Designing an antibody against a bacterial DUF2188 protein

The starting design is an antibody Fv, a paired heavy and light variable domain, set against a bacterial DUF2188 domain-containing protein.

Target: MTNSYAPEVQCDHSGKWYGNALRFASESEAQKNVRDLASRWTLVHNTRVVPSEDPPNYRWDDTLGLVRITGGDDKHVAPDHTATL

Starting design: VH: DVQLQESGPSLVKPSQTLSLTCSVTGDSIILYFWSWIRKFPGNRLEYMGYVAYNGDTIYNPSLKSRISITRDTSKNQYYLDLNSVTTEDTATYYCANNYSAYWGQGTLVTVSA VL: DIVLTQSPATLSVTPGNSVSLSCRASQSVGRFFHWYQQKSHESPRLLIKYASERVSGIPSRFRGRGRGTRFRLSINSVETEDFGMYFCQQTYDNPITFGGGTKLEIK

Residues are numbered sequentially along each chain, not by an antibody scheme. All structures and outcomes here are computed predictions, untested by experiment.

Heavy Phe33 lies against target Cys11, Tyr18 and Trp41, with heavy Tyr53 alongside, and heavy Asp56 forms a salt bridge with target Lys16. Heavy Tyr99 meets the target helix at Leu37 and Arg40. The light chain follows that helix's end through target Thr42, Leu43 and His45, and also reaches His13. Each round mutates the current lead, the best design so far.

Round 1. Is the variant with light Tyr92 to Glu predicted to outperform the starting design?

Result: It is. Position 92, in CDR-L3, keeps its backbone hydrogen bond to target His13, and the glutamate adds a side-chain bond. A carboxylate is a natural partner for histidine, which may explain the gain. Light Asn94 also bonds to target Asp12, though heavy Tyr53 loses its bond to target Tyr18. This becomes the current lead.

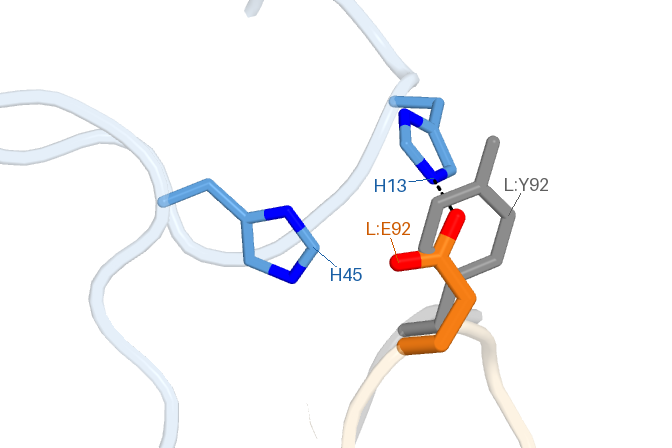
Light Tyr92 to Glu near target His13 and His45, with the old side chain gray, the new one orange and target residues blue. Each close-up shows one of several predicted models, with close polar atoms joined by dashes; the text counts only contacts that most of the models share.

Round 2. Do heavy Ile30 to Gln and light Phe32 to Asn push predicted affinity up or down?

Result: Down. The isoleucine in CDR-H1 rested against target Ala21, Asp74 and Val77, and the phenylalanine in CDR-L1 against target His45. Their polar replacements only graze Val77 and His45, and the pose shifts. Lost packing is a plausible cause at either site.

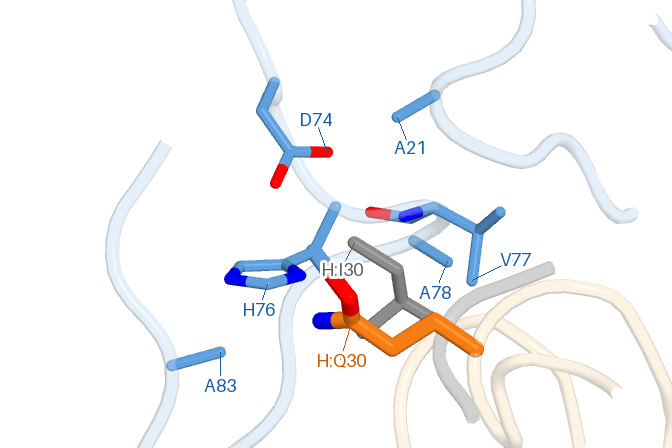
Heavy Ile30 to Gln near target Ala21, Asp74 and Val77.

Round 3. Is heavy Gly55 to Leu bad news for predicted binding?

Result: No, it is neutral. The leucine reaches target His81 from a CDR-H2 position that had no steady contact, but heavy Tyr53 leaves target Trp41. The changes may offset each other, and glycine stays.

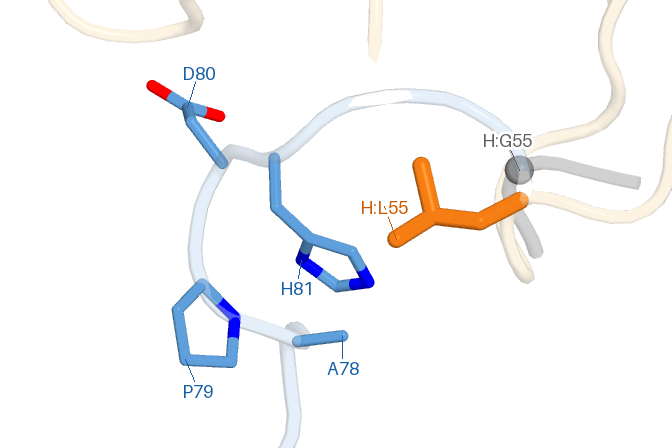
Heavy Gly55 to Leu near target Asp80 and His81.

Round 4. Do light Tyr50 to Phe and light Asn94 to Arg leave the modelled target more firmly bound?

Result: Yes, more firmly. Without its hydroxyl, position 50 in CDR-L2 gives up hydrogen bonds to the backbone of target Ala38 and Trp41 and leans on Thr42. Arg94 turns a hydrogen bond with target Asp12 into a salt bridge. Either could supply the gain, and both join the current lead.

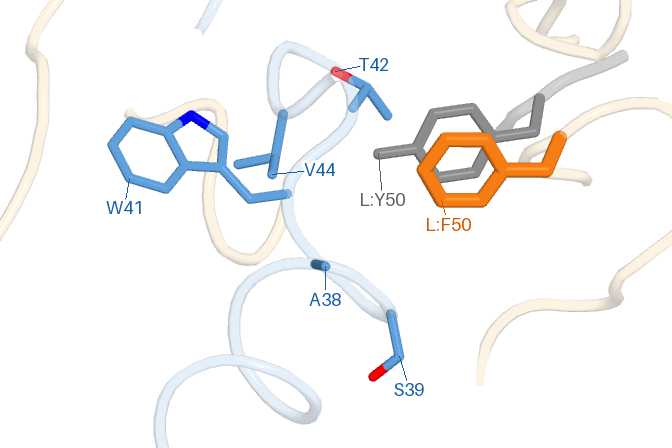
Light Tyr50 to Phe near target Ala38, Trp41 and Thr42.

Round 5. With heavy Ser28 to Phe and light Phe50 to Tyr, is binding expected to be tighter?

Result: No, less tight. The tyrosine recovers its bonds to target Ala38 and Trp41 and keeps the Thr42 contact, while neither residue at heavy 28 steadily touches the target. The contacts do not explain the loss, but extra hydrogen bonds evidently guarantee nothing.

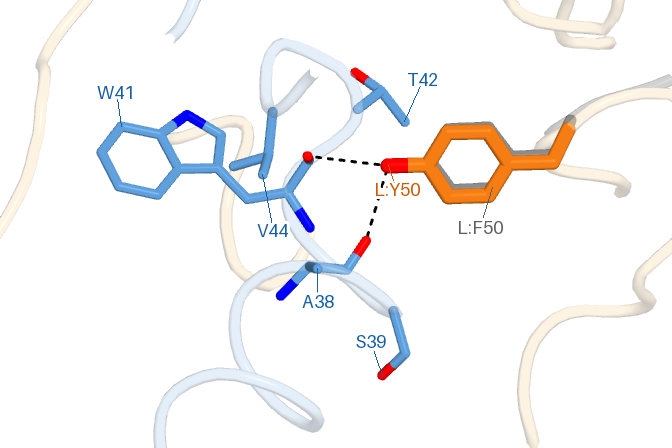
Light Phe50 to Tyr near target Ala38, Trp41 and Thr42.

Round 6. Is a variant with heavy Leu31 to Arg and heavy Phe33 to Met likely to gain or lose affinity?

Result: Likely to lose a great deal. Position 31 leaves target Leu85 for Leu66 and a salt bridge with Asp36, but its charge also approaches target Arg40. Methionine keeps the phenylalanine's partners without its flat ring. The pose shifts, and light Thr91 loses its backbone bond to target His45. Repulsion, a poorer fit or both may be responsible.

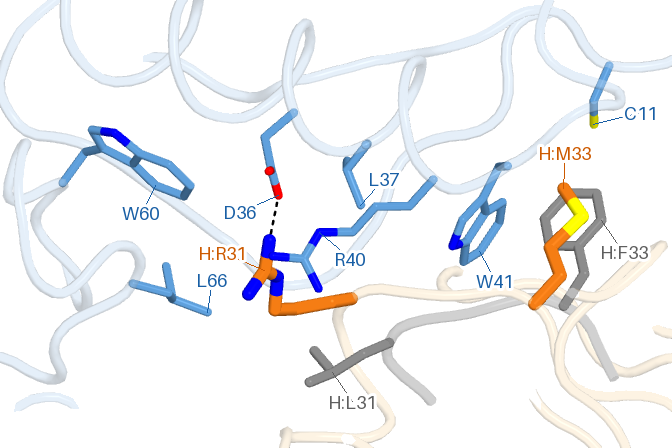
Heavy Leu31 to Arg and Phe33 to Met near target Asp36, Arg40 and Trp41.

Round 7. Is light Glu53 to Val predicted to outperform the current lead?

Result: No, it is on par. The glutamate only brushed target Ser39, and valine makes no steady contact, so there was probably little to lose. Glutamate stays.

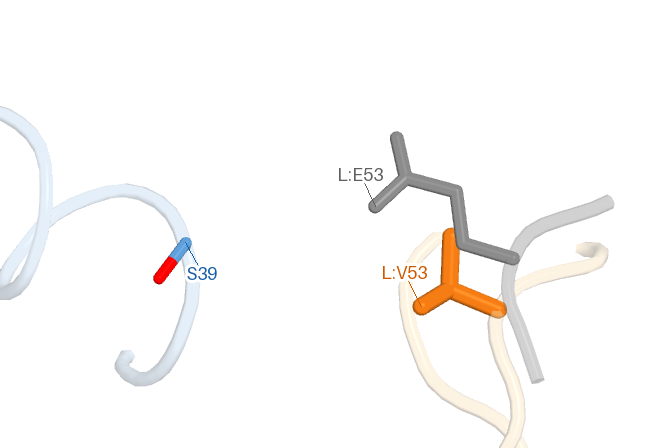
Light Glu53 to Val near target Ser39.

Round 8. Which way do heavy Phe33 to Asp and light Asp93 to Glu move computed affinity?

Result: Sharply down. Aspartate keeps target Trp41 but loses Cys11 and Tyr18, while the longer acid in CDR-L3 loosens contact with target His13. A short, charged side chain in a largely nonpolar patch is the likelier culprit, though neither mutation is tried alone.

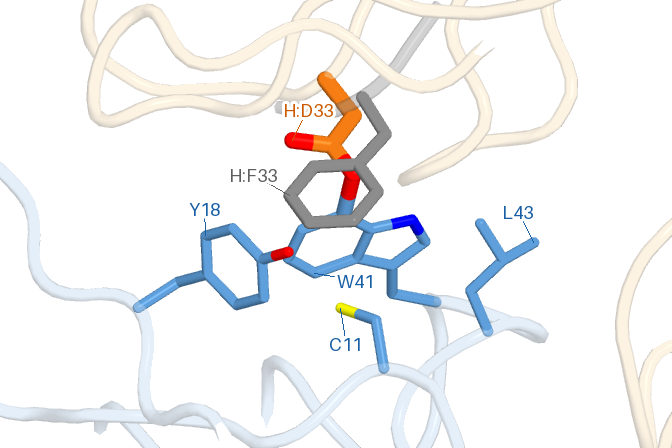
Heavy Phe33 to Asp near target Cys11, Tyr18 and Trp41.

Round 9. Does light Phe50 to Glu harm predicted binding?

Result: Yes, binding suffers. The ring's contact with target Thr42 disappears, and glutamate finds no steady partner. Light Leu46 picks up Thr42, apparently without compensating. This single mutation suggests that the site prefers a nonpolar ring to an acid.

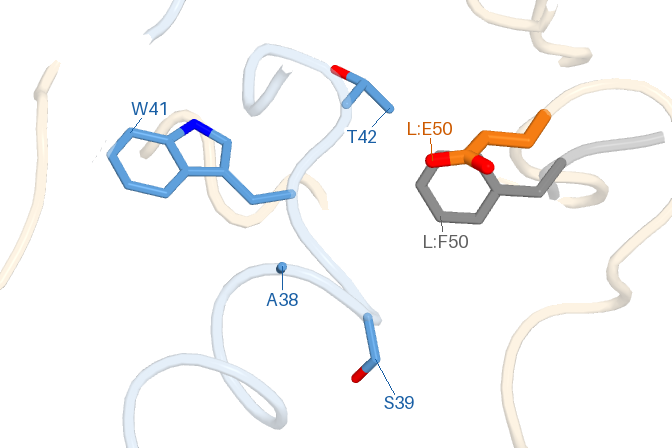
Light Phe50 to Glu near target Trp41 and Thr42.

Round 10. Would heavy Tyr32 to Gly and heavy Phe33 to Tyr be expected to hold the target more firmly?

Result: No, less firmly. Glycine abandons target Leu37. The new tyrosine bonds to the backbone of target Tyr18 and Gly19 but loses Cys11, and the pose shifts. A more flexible CDR-H1 or a displaced ring could account for the drop.

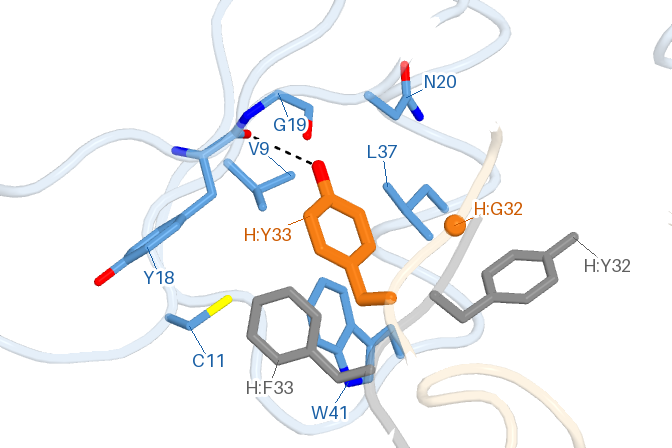
Heavy Tyr32 to Gly and Phe33 to Tyr near target Tyr18, Gly19 and Leu37.

Round 11. Is the variant with heavy Asp56 to Arg and heavy Tyr99 to Ser predicted to bind more tightly?

Result: No, far less tightly. The salt bridge with target Lys16 becomes a meeting of like charges. In CDR-H3, serine still touches target Trp41 but no longer reaches Leu37, and the pose shifts. Both changes look costly, and their shares are unknown.

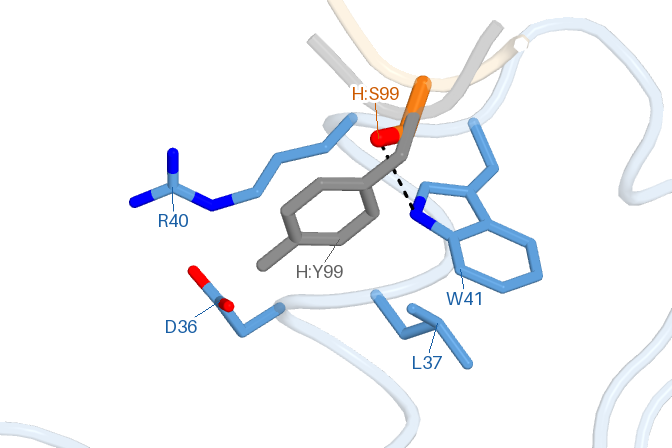
Heavy Tyr99 to Ser near target Leu37 and Trp41.

Round 12. What is likely to happen to affinity with light Phe32 to Ser and light Phe50 to Met?

Result: It is likely to fall steeply. The rings that met target His45 and Thr42 are both gone, and the antibody cannot be placed on the target with confidence. They may together help seat the light chain, but no new contacts can be read.

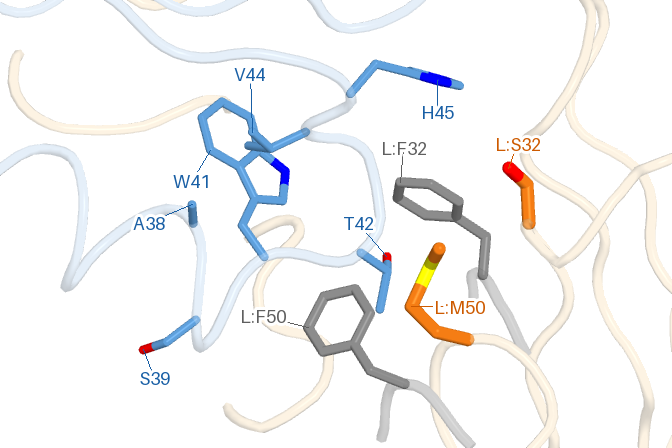
Light Phe32 to Ser and Phe50 to Met near target Thr42 and His45.

Round 13. Do light Lys49 to Ser and light Glu53 to Trp together outperform the current lead in the prediction?

Result: No, performance is on par. Serine preserves the framework lysine's hydrogen bond to the backbone of target Ser39, so a positive charge seems unnecessary there. Tryptophan finds no steady contact. Neither is kept.

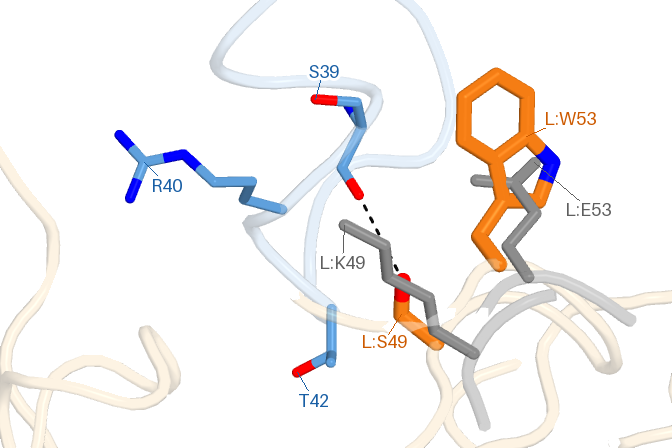
Light Lys49 to Ser and Glu53 to Trp near target Ser39.

Round 14. Do heavy Ile30 to Met and light Glu53 to Asp raise or lower modelled affinity?

Result: Neither, it seems. Isoleucine by now only skims target Asn20, Thr84 and Leu85, whereas methionine settles against Val77. Aspartate loses the faint contact with target Ser39. These peripheral changes appear to matter little, and the lead stands.

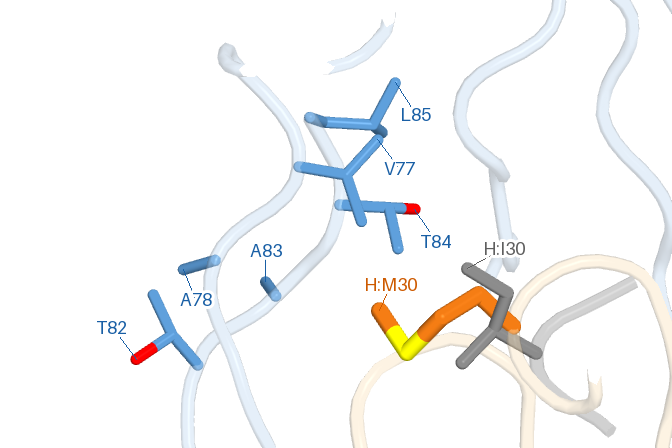
Heavy Ile30 to Met near target Val77, Thr84 and Leu85.

Round 15. Is heavy Leu31 to Phe expected to hurt binding?

Result: No, it is neutral. The ring trades target Leu85 for Leu22 and Tyr58, perhaps exchanging one nonpolar contact for another of similar worth. Leucine stays.

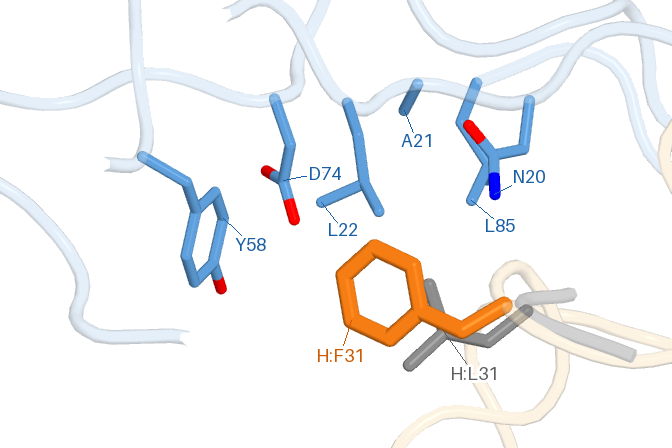
Heavy Leu31 to Phe near target Leu22, Tyr58 and Leu85.

Round 16. Do heavy Ile30 to Thr and heavy Asn98 to Asp give a firmer predicted hold?

Result: Yes, firmer. Threonine replaces isoleucine's glancing contacts by resting against target Val77, and aspartate in CDR-H3 touches target Leu43 just as asparagine did. Methionine also reached Val77 without a gain, so the contacts leave this improvement unexplained. Both mutations enter the current lead.

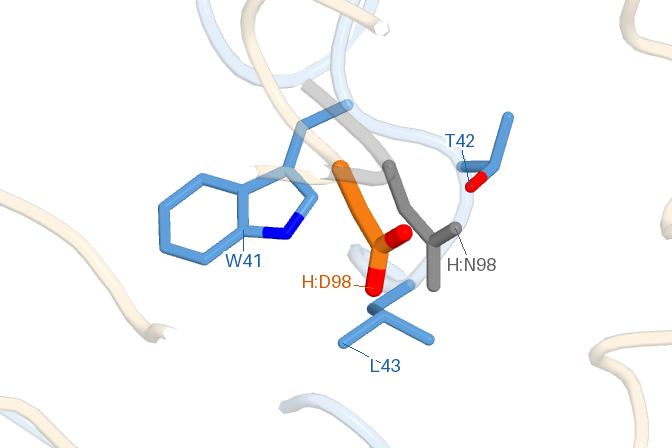
Heavy Asn98 to Asp near target Trp41, Thr42 and Leu43.

Round 17. Is binding predicted to tighten with heavy Ser100 to Asn and light Phe32 to Trp?

Result: No, it stays about as tight. Asparagine hydrogen bonds to target Arg40, which serine only brushed. Tryptophan keeps the His45 contact and adds a bond to the backbone of target Val44. The new bonds may merely repay the cost of displacing water. Neither mutation is kept.

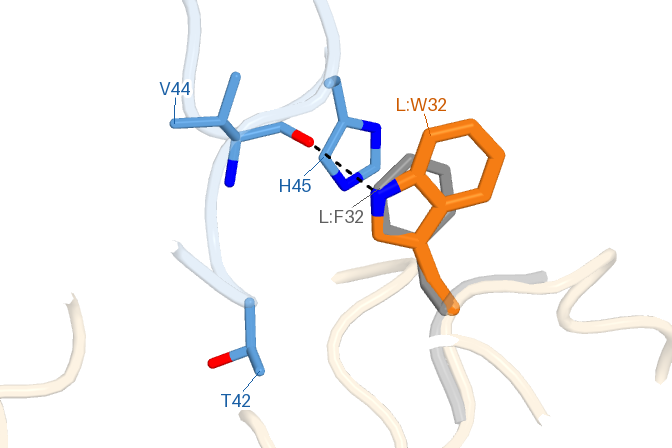
Light Phe32 to Trp near target Val44 and His45.

The best design overall comes from round 16 and carries light Glu92, Phe50 and Arg94 with heavy Thr30 and Asp98. It is predicted to bind far better than the start, with moderate confidence in the modelled interface.

Final design: VH: DVQLQESGPSLVKPSQTLSLTCSVTGDSITLYFWSWIRKFPGNRLEYMGYVAYNGDTIYNPSLKSRISITRDTSKNQYYLDLNSVTTEDTATYYCANDYSAYWGQGTLVTVSA VL: DIVLTQSPATLSVTPGNSVSLSCRASQSVGRFFHWYQQKSHESPRLLIKFASERVSGIPSRFRGRGRGTRFRLSINSVETEDFGMYFCQQTEDRPITFGGGTKLEIK

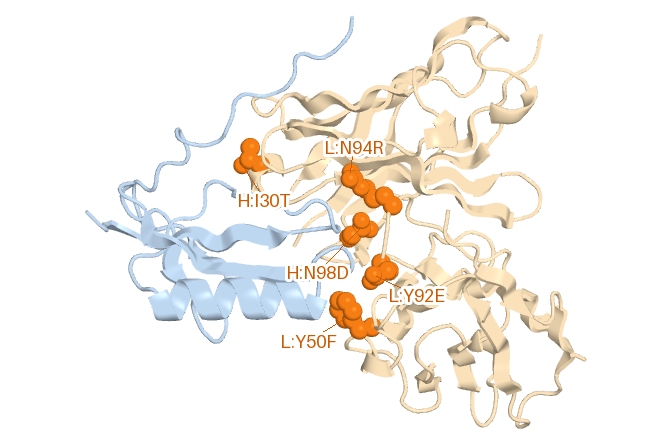
The final complex, with the target pale blue, the binder pale orange and side chains that differ from the start as orange spheres.

For this target, the predictions favor aromatic packing flanked by matched polar partners. They favor phenylalanine at heavy 33 against target Cys11, Tyr18 and Trp41, tyrosine at heavy 99 against the helix, phenylalanine at light 50 against Thr42, and an aromatic at light 32 against His45. Among polar groups, they favor light Glu92 for target His13, light Arg94 for Asp12 and heavy Asp56 for Lys16, along with the pairing of heavy Thr30 and Asp98. Only light Glu92 and Phe50 have support from single mutations; the rest is inferred from pairs.

Light 53 appears tolerant, and heavy 31 accepts either leucine or phenylalanine. The predictions argue against replacing the interface rings with small or charged side chains, placing positive charge beside target Lys16 or Arg40, and counting on added hydrogen bonds alone to improve binding.